Side-chain preferences of a minibinder against a Motiliproteus STAS/SEC14 domain-containing protein

Target sequence: MAITYTVKPLNQLIVVKYLGKNSDKGVISFFSELIDDPELDLHCDLLIDVTDAVVDAPESVERYTGLRRHWNSKWPQSSRIAVIAPLDLTYGMARMHIAYTGRSEEQYQVFRSAQEALAWLDQPASVLED

Starting binder sequence: SMRRKVKQAYIDWANMLRRKIAAETDPEKKRQLKEYLKKVLTFAKQMLAAIDEENGGKGGENDDELDELAKV

Computed backbone of the complex, before any changes:
Amino acid sequence: MAITYTVKPLNQLIVVKYLGKNSDKGVISFFSELIDDPELDLHCDLLIDVTDAVVDAPESVERYTGLRRHWNSKWPQSSRIAVIAPLDLTYGMARMHIAYTGRSEEQYQVFRSAQEALAWLDQPASVLED
Amino acid sequence: SMRRKVKQAYIDWANMLRRKIAAETDPEKKRQLKEYLKKVLTFAKQMLAAIDEENGGKGGENDDELDELAKV
Repeated sequence: MAITYTVKPLNQLIVVKYLGKNSDKGVISFFSELIDDPELDLHCDLLIDVTDAVVDAPESVERYTGLRRHWNSKWPQSSRIAVIAPLDLTYGMARMHIAYTGRSEEQYQVFRSAQEALAWLDQPASVLED
Repeated sequence: SMRRKVKQAYIDWANMLRRKIAAETDPEKKRQLKEYLKKVLTFAKQMLAAIDEENGGKGGENDDELDELAKV
């Protein structure tokens, strides 16, 4: 299980990908380290692909309060965040998290397909290629 | 409000699960979905309580309707 990211500097985009089951602490640590990375330009959009994430059940409130405290409060309000969540369970989880961030639908949205998310971000499909 | 949006997101998630439960024909998968629904609704109450605590107990809304969503 892992969360990885790739910076696409020419696209002003960071692509994050979930693989397998990730603990609440693991998710919080990943995003906390991302926001605190001094080499990272935060004036970019964020694409979060949870297609291959395994979600059994919410484990604790701490995941979402931790993300709000350590990541969401610091991520630029001028950035757009798109989530790719094809499965109903991950889609529902993403919708709840987006609501808890308080960000507008113009800033933060979840989509059932990569194509929809990329179109919303005005990004080419090549950003998902290594 | 954030509380209202969060609560609605949980209601929508629970209703999606209730539809999956109603459509499921495999008794063991159906049982697993029912257990998952209960966990989602327990988490919903915990999240709404956490929001209330952040607001100094403001909100104090009755969330009893979530109990009805667990009835499958």

The site on this STAS/SEC14 domain-containing protein comprises two helical stretches, around Val61 to Arg68 and Asp88 to Tyr100, and their adjoining loops. The first two helices of the 72-residue binder lie across it. All structures and binding outcomes here are computed, and none is measured. Each candidate carries mutations in the binder and is compared with the current lead, initially the starting sequence.

In the D12A+K39M+F43M variant, predicted recognition of the target is poorer. Originally, binder Asp12 forms a salt bridge with target Arg95, Lys39 rests on target Ala57, and Phe43 covers target Pro58, Ser60, Val61 and Tyr64. The variant cannot be placed reliably, and the lost charge and lost ring cannot be judged separately.

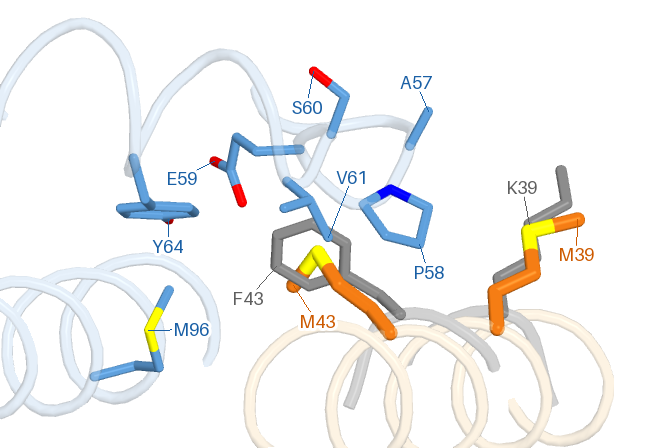
F43M and K39M near target Ala57, Pro58, Val61 and Tyr64, with old side chains gray, new ones orange and target residues blue. Throughout, dashed lines are the polar contacts of just the one model drawn; the text follows the consensus of the predictions, so the two can differ.

The computed verdict on M2R is improved binding. Binder Met2 lies against target Arg68 and Tyr100. Arginine keeps the Tyr100 contact, hydrogen-bonds to its backbone and reaches target Gly102, while binder Gln46 gains contact with target Val61. These additions apparently outweigh the like charge of Arg68 nearby. M2R enters the lead.

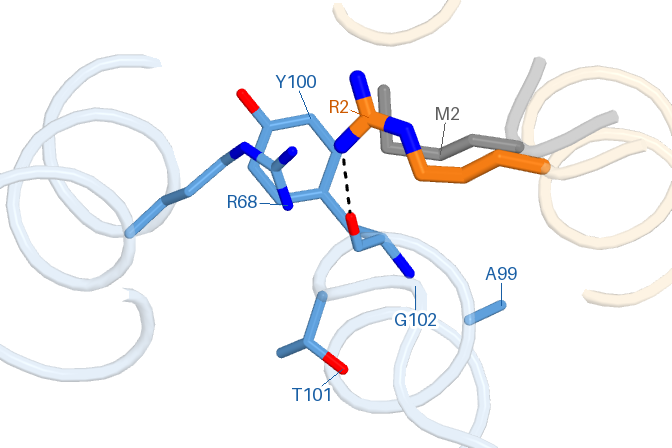
M2R beside target Arg68, Tyr100 and Gly102.

Introduced into the current lead, E54V produces a large predicted loss in binding. Binder Glu54, on the second helix, pairs with target Arg68 and hydrogen-bonds to target Tyr100. Valine can do neither, and no dependable pose emerges. An acid may be needed where target Arg68 and binder Arg2 bring positive charges together.

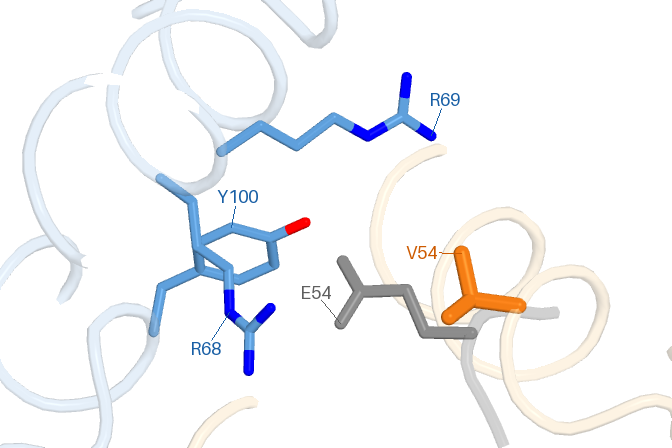
E54V with target Arg68, Arg69 and Tyr100.

By the model's reckoning, W13K+E54R is a much weaker binder than the current lead. Binder Trp13 sits on target Gly92, Met93 and Met96, a nonpolar patch that would plausibly suit lysine badly, and Arg54 reverses the charge facing target Arg68. The pose becomes uncertain, and either mutation could be responsible.

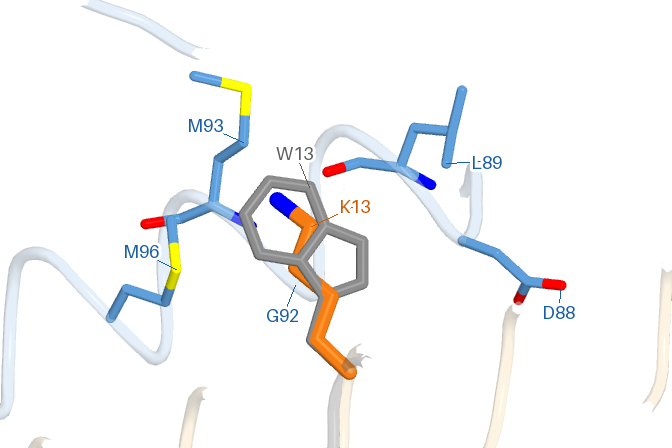
W13K, laid onto the earlier design's pose, with target Gly92, Met93 and Met96.

In the E54M variant, predicted recognition is far poorer, again without a settled pose. Methionine approximates glutamate's length but cannot form its salt bridge to target Arg68, suggesting that reach is no substitute for charge.

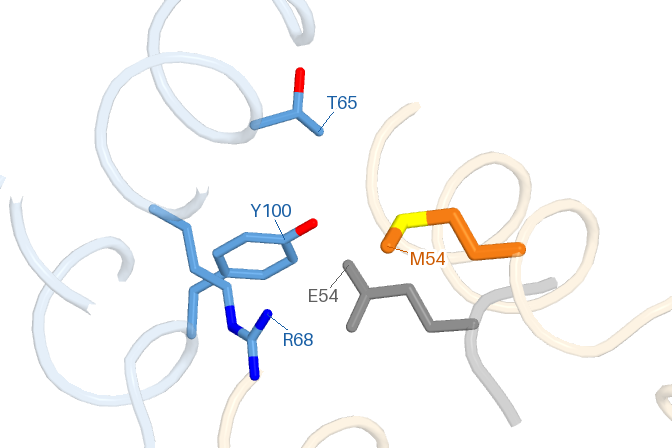
E54M with target Thr65, Arg68 and Tyr100.

The computed verdict on V6I+A9N+M47K is sharply reduced binding. In the lead, binder Val6 touches target Ala99 and Tyr100, Ala9 touches target Met96, and Met47 lies on target Val61, Tyr64 and Tyr100. The variant has no trustworthy placement. Added bulk, polarity or charge in these nonpolar contacts could each contribute.

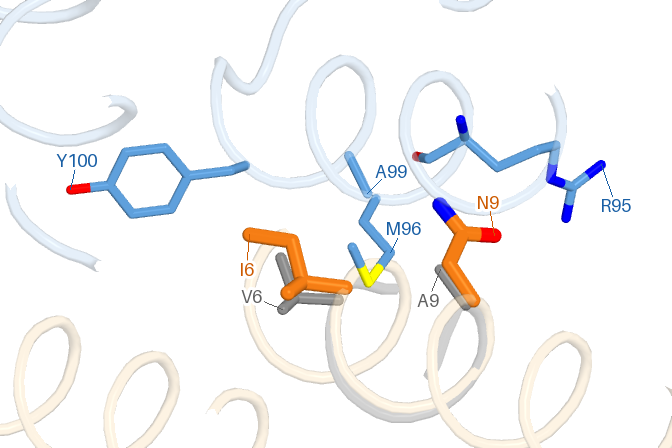
A9N and V6I, laid onto the earlier design's pose, near target Arg95, Met96, Ala99 and Tyr100.

Introduced into the current lead, W13F produces a large predicted gain in binding. Phenylalanine keeps tryptophan's contacts with target Gly92, Met93 and Met96 and adds Leu89, while binder Lys20 comes to lie against target Asp88. The smaller, wholly nonpolar ring probably fits more snugly against the helix surface exposed at the glycine. W13F is retained.

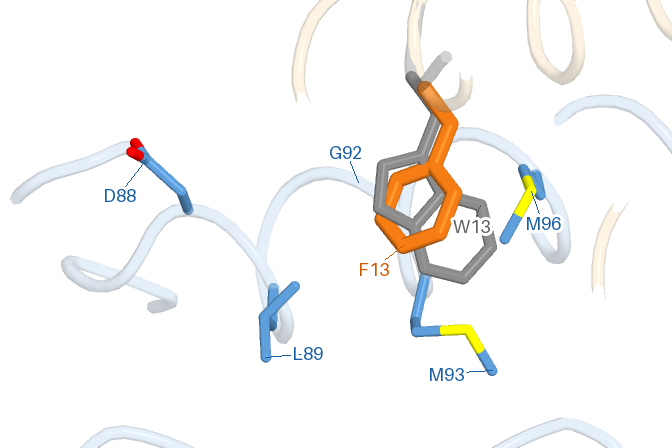
W13F against target Leu89, Gly92, Met93 and Met96.

By the model's reckoning, K5R+Y10F binds more strongly than the current lead. Binder Lys5 only grazes target Ala99, whereas arginine rests on it and hydrogen-bonds to the backbone of target Arg103. Phe10 keeps tyrosine's contact with target Met96, which binder Phe43 and Met47 now also reach. Neither mutation can be credited alone, and both are carried forward.

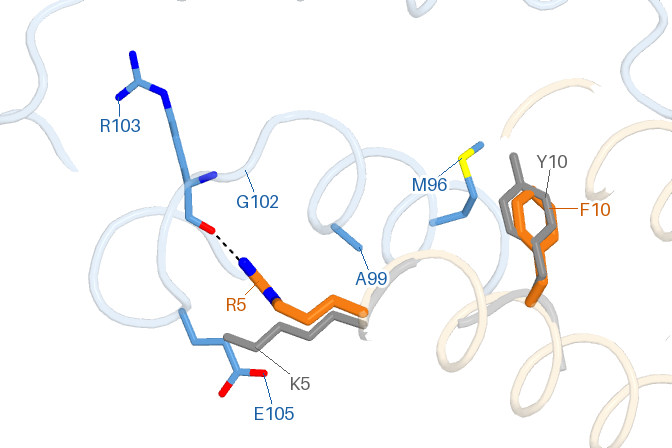
K5R and Y10F near target Met96, Ala99 and Arg103.

In the R2I+R5V variant, predicted recognition is far poorer. Binder Ile2 touches only target Gly102, giving up Arg68 and Tyr100, while Val5 stays on target Ala99. Neither side chain can donate a hydrogen bond, so both links to the target backbone disappear, though their importance may differ.

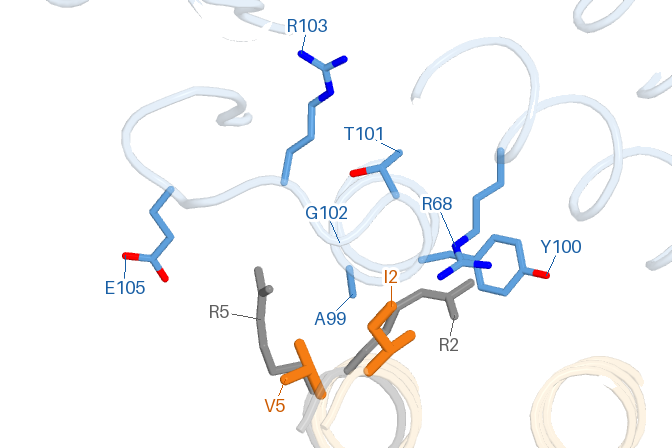
R2I and R5V near target Arg68, Ala99, Tyr100 and Arg103.

The computed verdict on R2E+F43A+I51F is greatly reduced binding. Binder Glu2 merely brushes target Gly102, and Phe51 touches target Tyr100 as isoleucine does. Ala43 keeps only target Pro58 from the ring's broad footprint. Binder Arg5 also loses its backbone bond, and Met47 leaves target Met96. Thinner packing is a likely contributor, but no mutation is isolated.

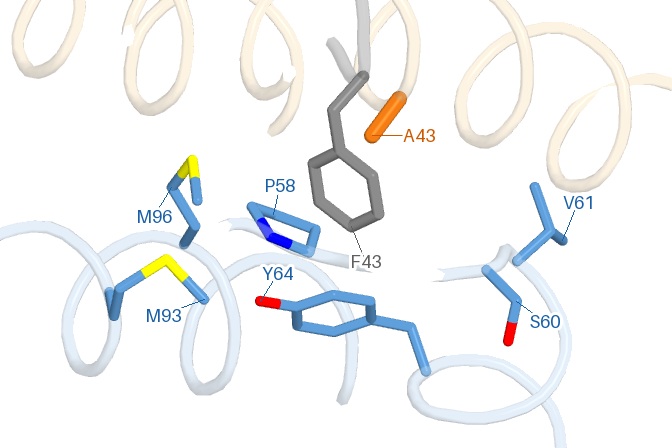
F43A with target Pro58, Val61, Tyr64 and Met96.

Introduced into the current lead, R2K+E54Q produces a large predicted loss in binding. Both binder residues still hydrogen-bond to target Tyr100, but Lys2 no longer lies on target Arg68, neutral Gln54 cannot form the salt bridge, and Phe43 leaves target Met96. Those hydrogen bonds thus seem insufficient, although the two mutations remain confounded.

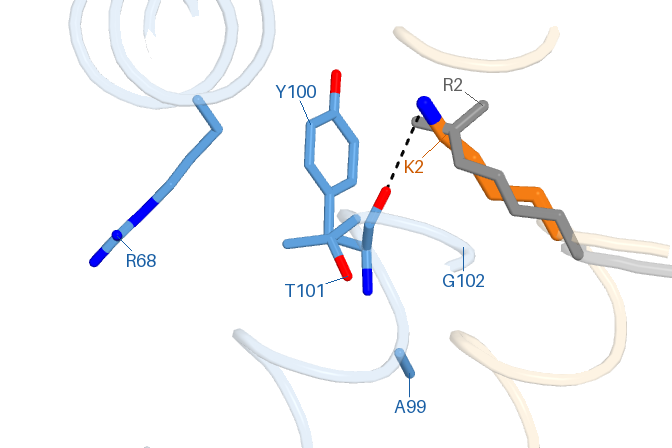
R2K beside target Arg68, Tyr100 and Gly102.

By the model's reckoning, A9L is a weaker binder than the current lead. Leucine adds target Arg95 to alanine's Met96 contact, binder Arg5 gains a salt bridge to target Glu105, and binder Tyr36 reaches target Val55. However, binder Asp12 loses its bridge to Arg95, Arg5 its backbone bond, and Phe43 its Met96 contact. The larger side chain may crowd a close approach between helices.

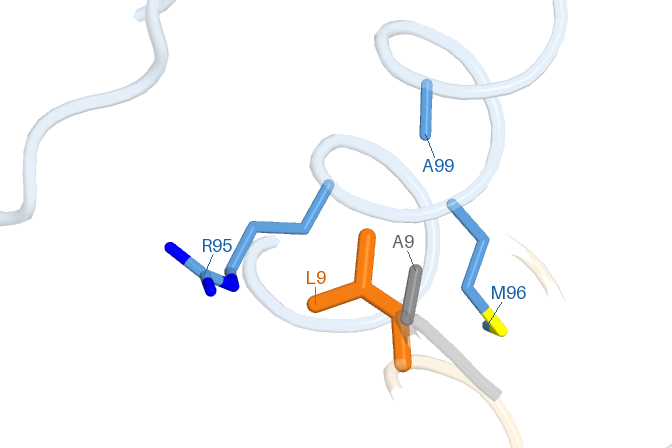
A9L against target Arg95, Met96 and Ala99.

In the L17E+M47F+E54D variant, predicted recognition is far poorer, and no reliable complex is obtained. The mutations put a charge where binder Leu17 skims target Leu89, a rigid ring where Met47 fits among target Val61, Tyr64, Met96 and Tyr100, and a shorter acid opposite target Arg68. Their effects cannot be separated here.

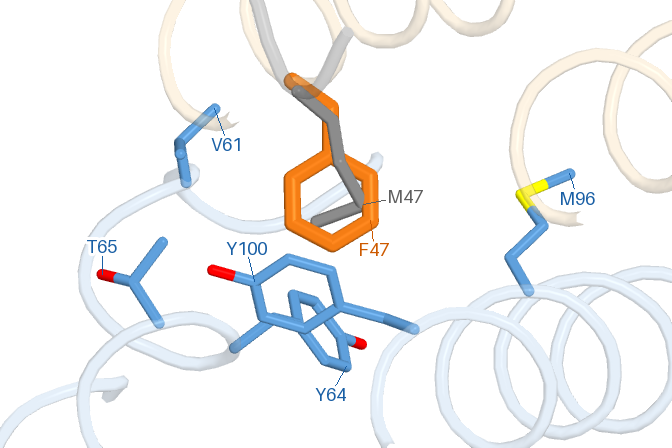
M47F among target Val61, Tyr64, Met96 and Tyr100.

The computed verdict on K20E+E54D is essentially unchanged binding, so the lead stands. Binder Glu20 replaces a salt bridge to target Asp88 with a like-charge encounter. Asp54 loses its bonds to target Arg68 and Tyr100 and only just reaches Arg68. The contacts do not explain this tolerance. Negative charge at position 54 may matter more than a particular bond, and suspicion in the preceding candidate shifts toward L17E or M47F.

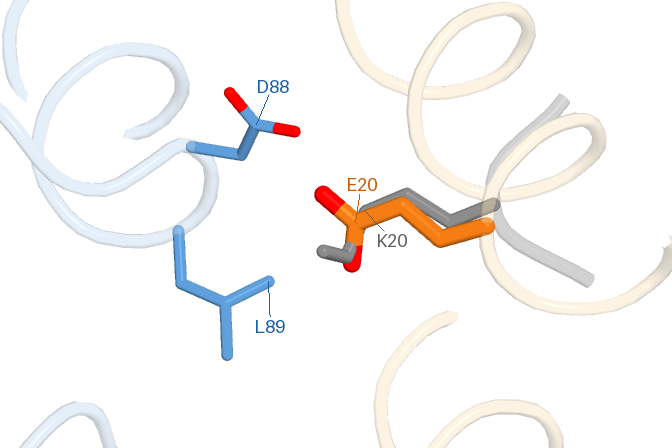
K20E beside target Asp88 and Leu89.

Introduced into the current lead, R2Q+R5E+L17E produces a large predicted loss in binding. Binder Gln2 keeps the bond to the target Tyr100 backbone, but Glu5 loses the Arg103 bond and Glu17 sits marginally against target Asp88 and Leu89. Binder Phe13 leaves target Met93, Phe43 leaves target Ser60, and Lys20 loses its salt bridge, although Glu54 gains one with target Arg69. Repulsion between Glu17 and Asp88 is one possible cause.

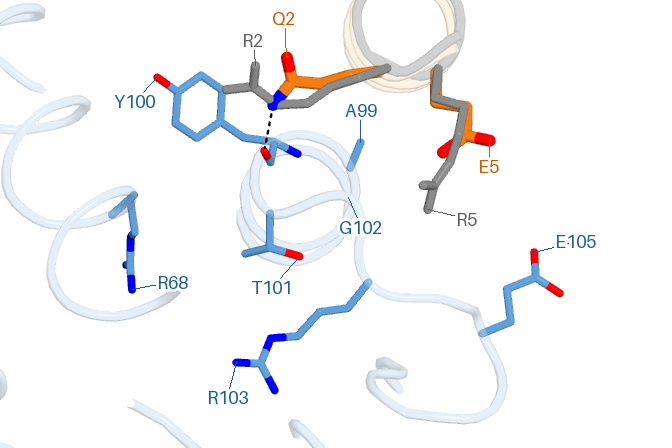
R2Q and R5E near target Arg68, Ala99, Tyr100 and Glu105.

By the model's reckoning, K30R+D67E+E68A binds more strongly than the current lead. None of these binder positions, in the second and third helices, contacts the target steadily before or after. Elsewhere, binder Phe43 and Met47 gain target His97 and Ala9 gains target Arg95, while Phe10 and Phe43 lose target Met96. The effect is presumably indirect, and its cause is unclear. All three mutations are retained.

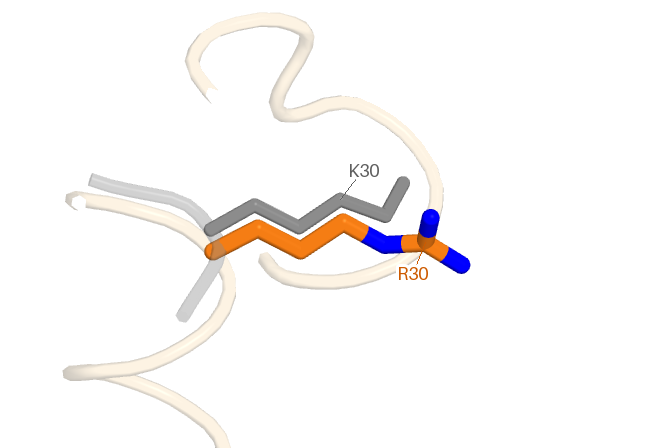
K30R, with no target residue close enough to be drawn.

In the R5V variant, predicted recognition is intact, and the lead is kept. Valine stays on target Ala99 without the bond to the Arg103 backbone, and binder Ala9 loses target Arg95. That bond appears dispensable, which points to R2I as the costly part of R2I+R5V, although the lead has since changed.

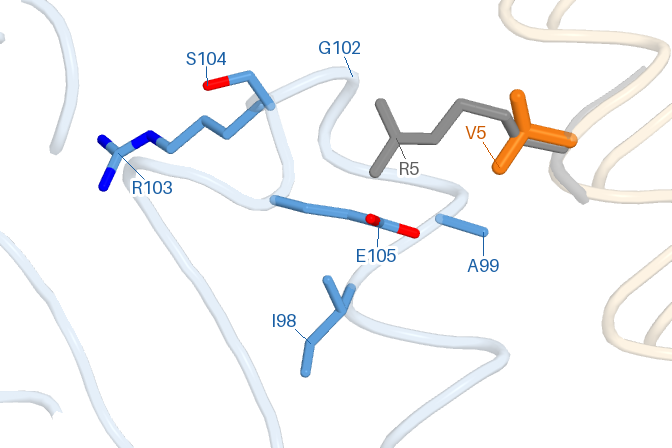
R5V near target Ala99 and Arg103.

The computed verdict on Q46M is roughly unchanged binding, and it is not adopted. Methionine keeps glutamine's contact with target Val61 but not the hydrogen bond to its backbone, while binder Phe10 regains target Met96. Packing may be enough at this position.

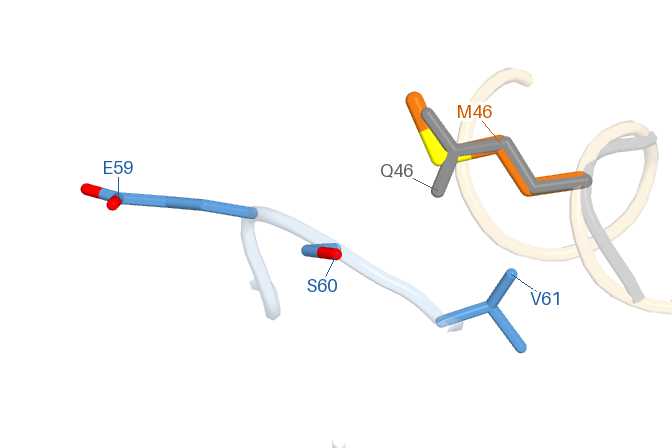
Q46M beside target Glu59, Ser60 and Val61.

The best design overall carries M2R+K5R+Y10F+W13F+K30R+D67E+E68A. It has a confidently modelled interface and is predicted to bind far better than the starting design.

Final binder sequence: SRRRRVKQAFIDFANMLRRKIAAETDPEKRRQLKEYLKKVLTFAKQMLAAIDEENGGKGGENDDELEALAKV

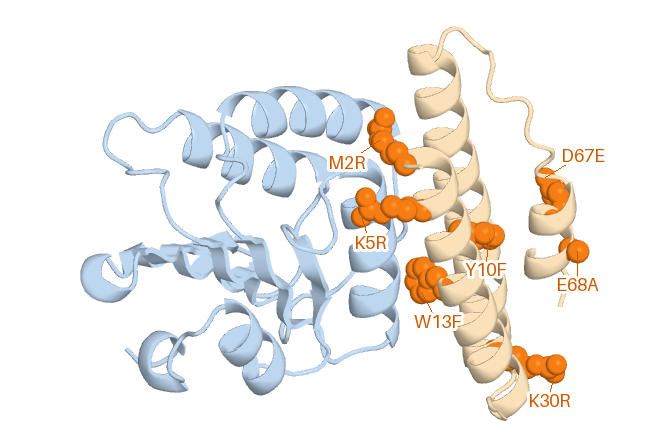
The final complex, with the target pale blue, the binder pale orange and side chains that differ from the start as orange spheres.

The predictions favor a nonpolar center on the binder. Phenylalanine is preferred to tryptophan at position 13, over target Leu89, Gly92, Met93 and Met96. Binder Phe43 and Met47 cover the surface from target Pro58 and Val61 to His97 and Tyr100, and appear worth keeping, although they are altered only in combinations. Position 9, facing target Arg95 and Met96, does better with alanine than leucine.

Near target Arg68 and Tyr100, the predictions favor arginine at binder position 2 and an acid at 54, either glutamate or, in one combination, aspartate. Positions 5, 20 and 46 appear more forgiving. They argue against neutral or basic residues at 54, extra bulk at 9 and, less certainly, new charges at 13, 17 or 47.